# Designing a minibinder for a Vibrio CopG domain protein

The target is a ribbon-helix-helix CopG domain-containing protein from Vibrio, possibly just one domain of it. The site lies along a helical stretch near its N-terminus, where nonpolar side chains sit among charged and polar ones.

Target sequence: MSGKIEDALKEQFDTVSRINELRRKNYPSTLNDRLVVRSNDDLKKAFEELCKASGHKPSAAIRLMMLKSIRDWQLNV

Starting binder, 93 residues: SFFGLDEDGFLDIYKQVKKKIKSDNPSEKDFAKAAANYLLAKAYREKNKASKEMLDMADFFRKQLKKKGIDISGLDSVSADELEKKIEELRKQ

Predicted starting complex, target first:
């Protein structure tokens, strides 16, 4: 087995191991940081209406979306 | 899963490598990654742990490696147990 294939195997397992670590991590409920998203008023208002119809505050909805994306290791965009 | 890792993490990497292999100028490193992906998928198949998606990706990589002229018979000779042992060695570094 060539050294280039061995390097690729190691790199892939290191990457998958990090992904699995992030996917399996228990993220605490404490909120000690923020993510700022620039928007326009029409988009923000529409998203807020969607959240209200779904029974979620906008910030809570975004946190749930972040957790789901990390657990699935997929951005649904 | 076979190595204590979820198949989904490998499938994501497989999709990324597939994209590079289908590009205009895939590198020698890209083909080394394709060979690694093929070996991993083959090992999962031997352990009866490969999904249909993983097997489809293995078929794709096998065909591309053969088209590139890379030695498929050498890759086919590597058993799942041999691959697992080799990966354990590599990760100790």
């Amino acid at each position: 087995m060539s050294g280039k294939i061995e390097d690729a195997l190691k790199e892939q397992f290191d990457t998958v191991s990090r992904i699995n670590e992030l996917r399996r991590k228990n993220y605490p409920s404490t909120l000690n940081d923020r993510l700022v998203v620039r928007s326009n008023d029409d988009l923000k208002k529409a998203f807020e209406e969607l959240c209200k119809a779904s029974g979620h505050k906008p910030s809570a909805a975004i946190r749930l979306m972040m957790l789901k994306s990390i657990r699935d290791w997929q951005l649904n965009v | 899963s076979f190595f204590g890792l979820d198949e989904d993490g490998f499938l994501d990497i497989y999709k990324q490598v597939k994209k590079k292999i289908k590009s205009d100028n895939p590198s020698e490193k890209d083909f080394a990654k394709a060979a690694a992906n093929y070996l991993l998928a083959k090992a999962y198949r031997e352990k009866n742990k490969a999904s249909k998606e993983m097997l489809d990706m293995a078929d794709f990589f096998r065909k591309q490696l053969k088209k590139k002229g890379i030695d498929i018979s050498g890759l086919d000779s590597v058993s799942a147990d041999e691959l697992e042992k080799k990966i354990e060695e590599l990760r100790k570094q």

All structures and binding effects here come from computation, with nothing measured in the laboratory. Each round modifies the baseline, the best design so far. Replacements are always in the binder, and the residues they contact belong to the target.

## Round 1

Problem: What follows from F to L at position 3, K to R at 33 and Q to N at 64? Only K33 has a steady contact, a backbone hydrogen bond with Q12.

Solution: Predicted binding is essentially unchanged, and the baseline stays. Binder L3 gains contact with F13, while R33 only grazes A8 and Q12, so gain and loss may cancel. N64 makes no lasting contact.

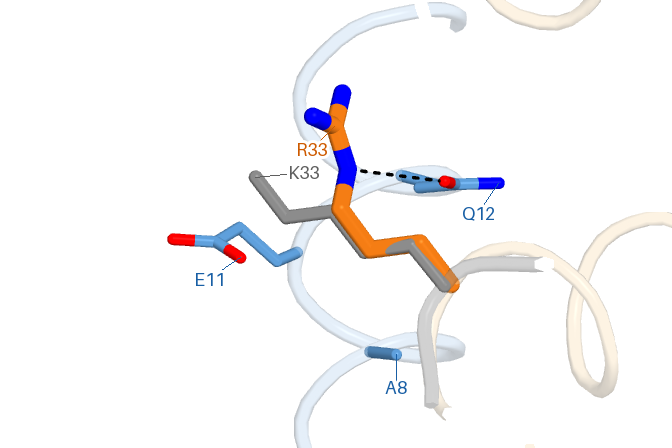
K to R at position 33 near target A8, E11 and Q12, with the old side chain gray, the new one orange and target residues blue. Each close-up shows one of several predicted models, with close polar atoms joined by dashes; the text counts only contacts that most of the models share.

## Round 2

Problem: Binder A36 rests against A8 and L9, N37 hydrogen-bonds to Q12, and L90 lies against E6 and K10. How do A to K at position 36, N to A at 37 and L to I at 90 fare?

Solution: The predicted loss is large, and no reliable complex emerges. Lysine may crowd a space suited to a methyl group, and alanine cannot make asparagine's side-chain hydrogen bond.

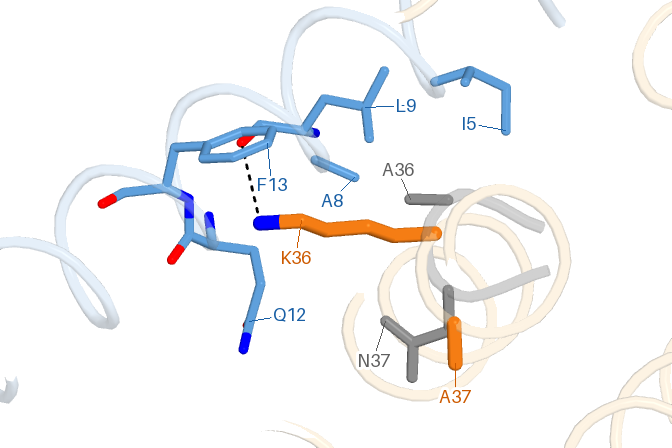
A to K at position 36 and N to A at 37, with target A8, L9 and Q12.

## Round 3

Problem: Consider F to Y at position 10, A to F at 36 and L to Q at 90. The old residues touch V16, A8 and L9, and E6 and K10, respectively. What happens?

Solution: The set is predicted to be strongly deleterious, leaving the binder's placement uncertain. A ring at 36 may not fit, though added polarity at 10 and 90 could also matter.

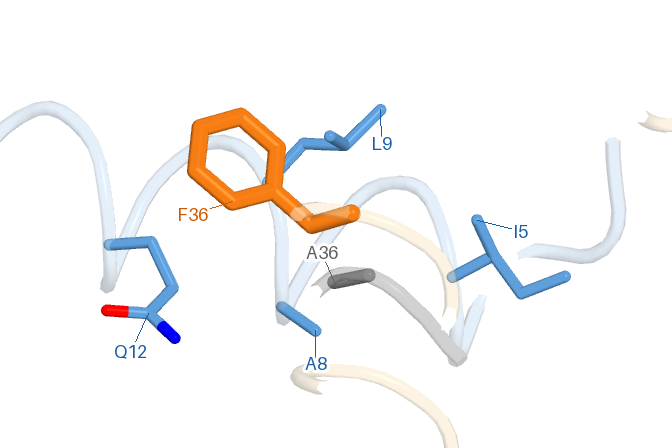
A to F at position 36, with target I5, A8, L9 and Q12.

## Round 4

Problem: Binder Y14 grazes Q12, E28 forms a salt bridge with K4, and L39 touches M1. What about Y to K at position 14, E to T at 28 and L to Y at 39?

Solution: Predicted binding is reduced, with no dependable bound structure. Threonine gives up a charge pair, and tyrosine may be too bulky beside target M1.

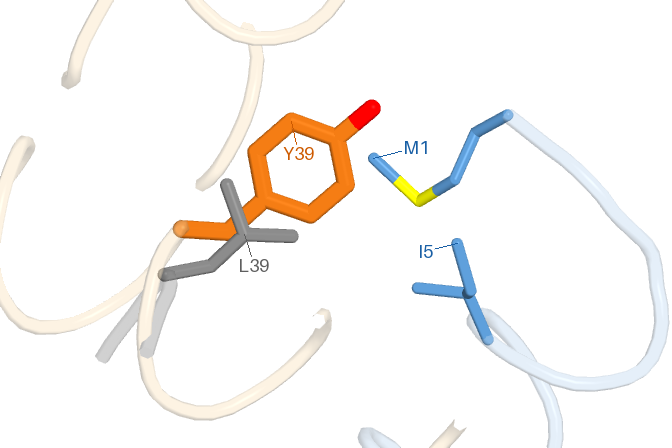
L to Y at position 39, with target M1 and I5.

## Round 5

Problem: What comes of L to K at position 5, K to R at 29 and A to L at 36? Binder L5 covers F13, V16 and N20, K29 brushes E11, and A36 meets A8 and L9.

Solution: These are expected to hurt badly, and the binder finds no convincing position. Leucine is nonpolar but probably too large at 36, while lysine at 5 brings charge to a greasy patch.

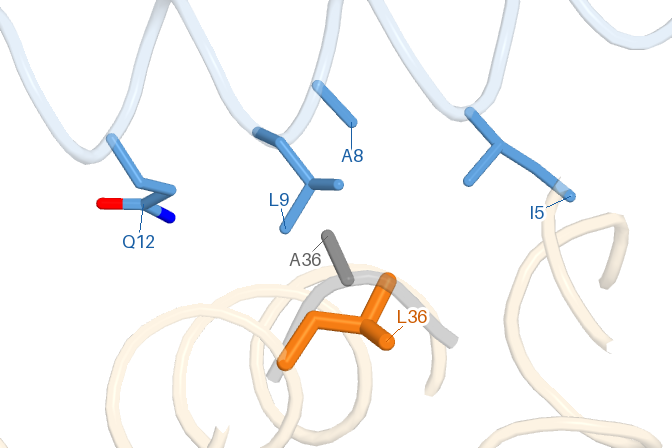
A to L at position 36, with target I5, A8, L9 and Q12.

## Round 6

Problem: Binder F10 touches V16, A36 touches A8 and L9, and N37 bonds to Q12. How do F to I at position 10, A to V at 36 and N to M at 37 compare?

Solution: Predicted binding falls sharply, and the complex is poorly defined. Even valine may overfill position 36, although the ring at 10 and the amide at 37 disappear too.

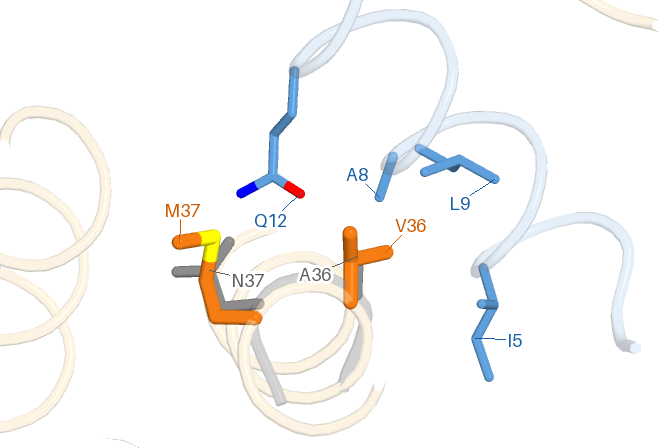
A to V at position 36 and N to M at 37, with target A8, L9 and Q12.

## Round 7

Problem: Binder I87 sits against F13, and L90 against E6 and K10. What do I to L at position 87 and L to I at 90 do?

Solution: The pair is predicted to be deleterious, with no trustworthy arrangement. These residues are isomers, so shape probably matters: moving a branch can disturb close packing.

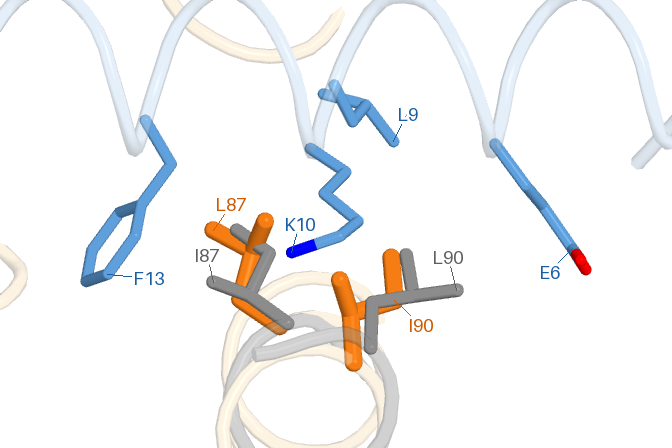
I to L at position 87 and L to I at 90, with target E6, L9, K10 and F13.

## Round 8

Problem: Take I to L at position 13, K to E at 29 and R to I at 91. Binder I13 contacts Q12 and T15, K29 skims E11, and R91 leans on F13. What is the effect?

Solution: The set is predicted to be neutral, so the starting design remains the baseline. Binder L13 adds V16, E29 pairs with K4, and I91 still touches F13. These contacts do not explain why nothing improves.

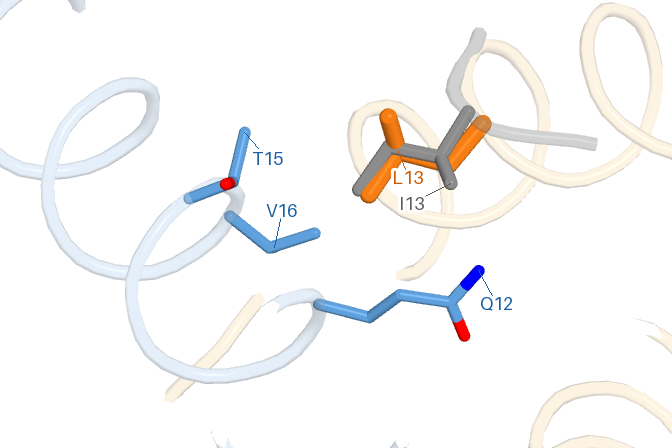
I to L at position 13, with target Q12, T15 and V16.

## Round 9

Problem: What results from G to Y at position 4, Y to A at 14 and A to R at 35? Binder G4 and Y14 lightly touch N20 and Q12, respectively, and A35 nestles against I5.

Solution: This is a predicted loss, without a credible bound model. Arginine may be too long and polar against target I5, and losing glycine could restrict the binder's loop.

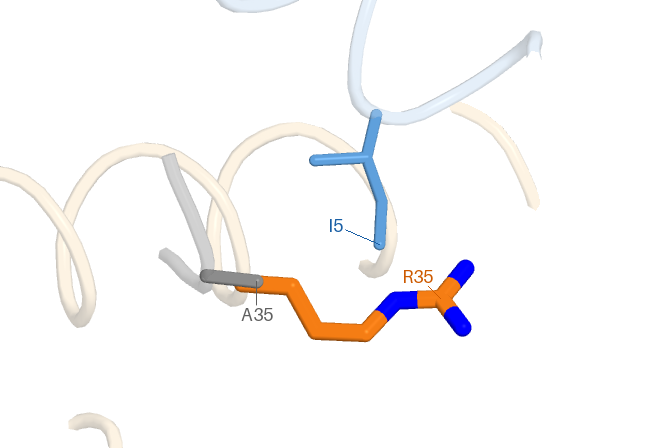
A to R at position 35, with target I5.

## Round 10

Problem: Binder D6 pairs with R23, G9 grazes V16 and R23, and K33 has its backbone hydrogen bond with Q12. How do D to E at position 6, G to S at 9 and K to R at 33 perform?

Solution: Predicted binding is improved, and all three enter the baseline. Binder E6 forms salt bridges with both R23 and R24, and S9 hydrogen-bonds to N20 and R23. Binder R33 makes only glancing contacts, and L5 loses V16. Glutamate's reach and serine's hydroxyl plausibly suit this polar patch, though neither is tested alone.

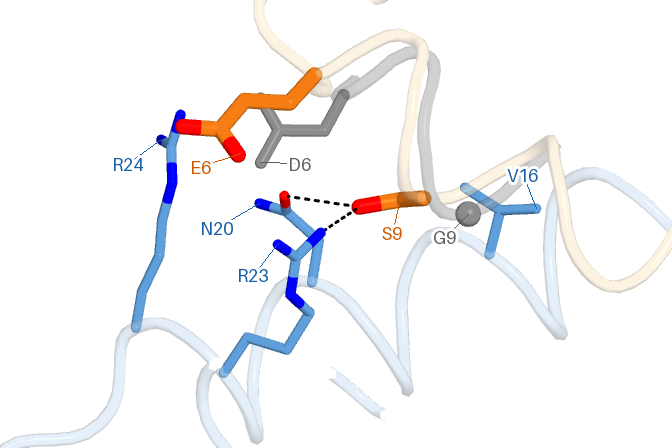
D to E at position 6 and G to S at 9, with target N20, R23 and R24.

## Round 11

Problem: Binder D8 now scarcely touches R23, while L40 contacts L9 and Q12. What follows from D to K at position 8 and L to M at 40?

Solution: A large gain is predicted, and both are carried forward. Binder K8 lies along R23 and forms a salt bridge with D72, while M40 keeps leucine's partners. Binder D12 gains W73, and S9 and R33 settle against N20 and Q12, respectively. Reaching a second part of the target may explain the gain, but flexible methionine could also fit better.

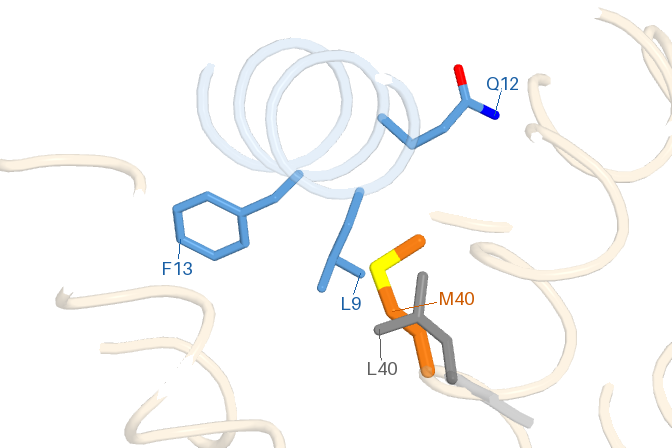
L to M at position 40, with target L9, Q12 and F13.

## Round 12

Problem: Binder F2 now touches F13, and K86 packs and pairs with target E6. What about F to A at position 2 and K to N at 86?

Solution: Predicted binding is greatly reduced. Binder A2 has no steady partner, and N86 merely brushes M1. Despite new contacts elsewhere, binder E6 also loses N20 and R24. Removing both a ring contact and a charge pair likely loosens the interface.

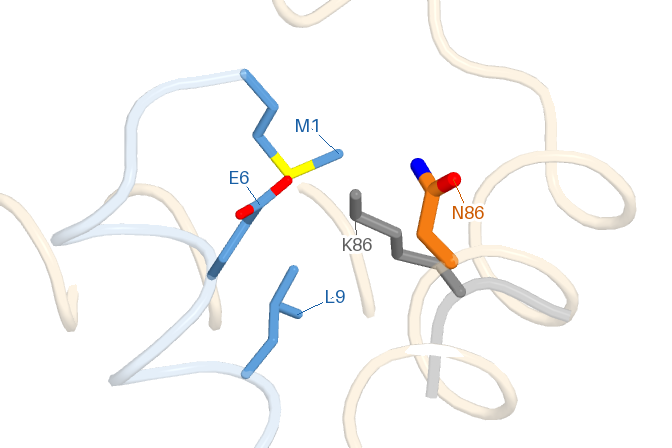
K to N at position 86, with target M1, E6 and L9.

## Round 13

Problem: What happens with L to G at position 5, R to K at 33 and K to A at 86? Binder L5 contacts F13, S17 and N20, R33 pairs with E11 and touches Q12, and K86 pairs with target E6.

Solution: Together they are expected to hurt severely. Binder G5 has no lasting contact, K33 rests on A8, and A86 only skims M1. Both salt bridges vanish, as does binder E6's with R23. The result again suggests that 86 needs length and positive charge, though other losses accompany it.

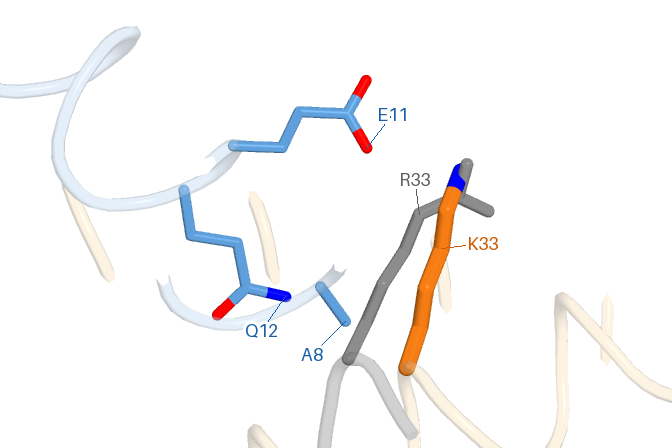
R to K at position 33, with target A8, E11 and Q12.

## Round 14

Problem: Binder F2 touches F13, L39 touches M1, and V78 grazes M1. How do F to L at position 2, L to F at 39 and V to M at 78 fare?

Solution: A large loss is predicted. Binder L2 keeps F13, but F39 and M78 have no steady contacts, and K8 loses R23 and D72. As in round 4, a ring at 39 may fit poorly, perhaps shifting the binder.

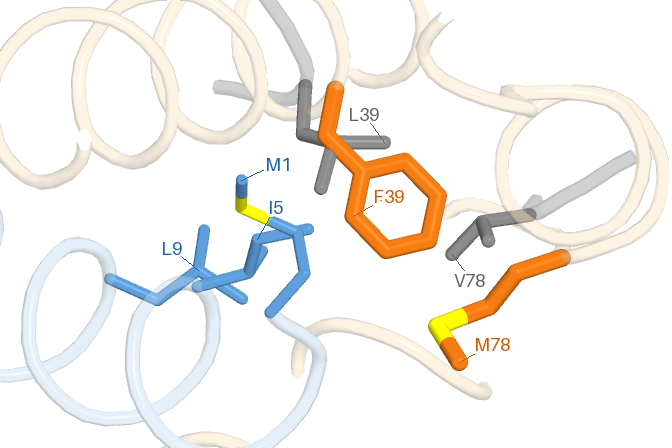
L to F at position 39 and V to M at 78, with target M1, I5 and L9.

## Round 15

Problem: Consider I to F at position 13, A to Y at 36 and L to F at 90. Binder I13 meets Q12, T15 and V16, A36 meets A8 and L9, and L90 meets E6 and L9. What is the effect?

Solution: The trio is predicted to be highly deleterious, and no reliable complex forms. Crowding is likely: every enlargement of position 36 accompanies a large predicted loss, though always alongside other replacements.

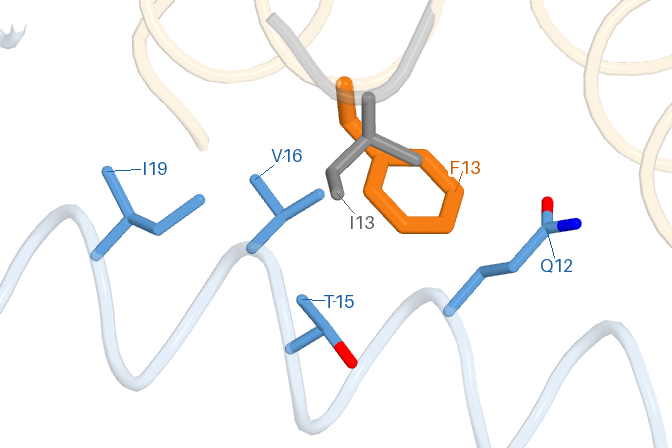
I to F at position 13, with target Q12, T15, V16 and I19.

## Round 16

Problem: What comes of F to L at position 3, I to V at 13 and K to R at 15? Binder I13 contacts Q12, T15 and V16, while F3 and K15 have no steady partners.

Solution: The set is predicted to be beneficial and joins the baseline. Binder L3 touches F13 as F2 lets go, V13 keeps T15 and V16, and R15 stays unengaged. Binder L5 regains V16, and D12 replaces binder E6 in pairing with R23. Smaller valine may let the helix settle, and the leucine at 3, part of a neutral set in round 1, cannot be credited alone.

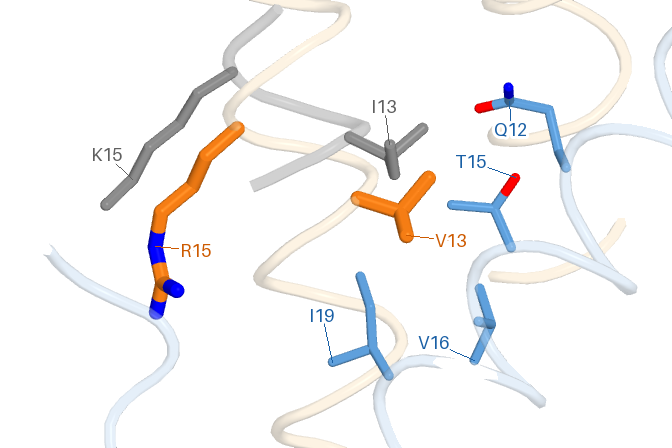
I to V at position 13 and K to R at 15, with target Q12, T15, V16 and I19.

## The best design

Round 16 gives the best design, combining the replacements of rounds 10, 11 and 16. Its interface is modelled with confidence, and its predicted binding far exceeds that of the start.

Final sequence: SFLGLEEKSFLDVYRQVKKKIKSDNPSEKDFARAAANYLMAKAYREKNKASKEMLDMADFFRKQLKKKGIDISGLDSVSADELEKKIEELRKQ

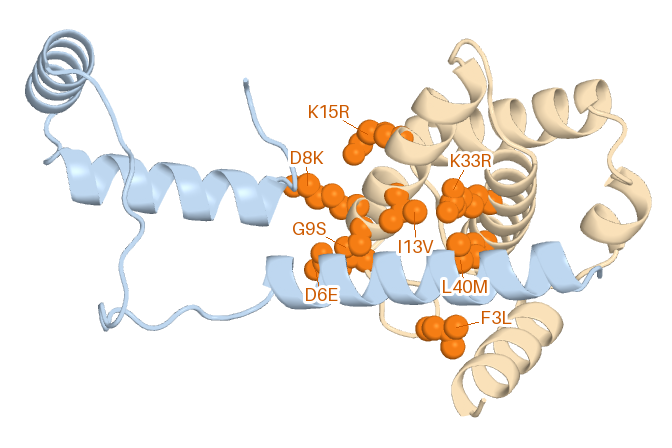
The final complex, with the target pale blue, the binder pale orange and side chains that differ from the start as orange spheres.

## What this target wants

The predictions favor nonpolar coverage of target L9, F13 and V16 by binder L3, L5, F10, V13, M40, L83, I87 and L90. They favor small alanines at binder positions 35 and 36, facing target I5, A8 and L9, and leucine at 39 beside target M1.

Around that core, they favor matched polar partners: binder E6 and D12 for target R24 and R23, binder K8, R33 and K86 for target D72, E11 and E6, and hydrogen bonds from binder S9 to target N20 and R23 and from binder N37 to target Q12.

Although no replacement is tested alone, the predictions argue against enlarging binder positions 35 or 36, placing rings at 39, swapping the branching at 87 and 90, or giving up leucine at 5, asparagine at 37 or lysine at 86.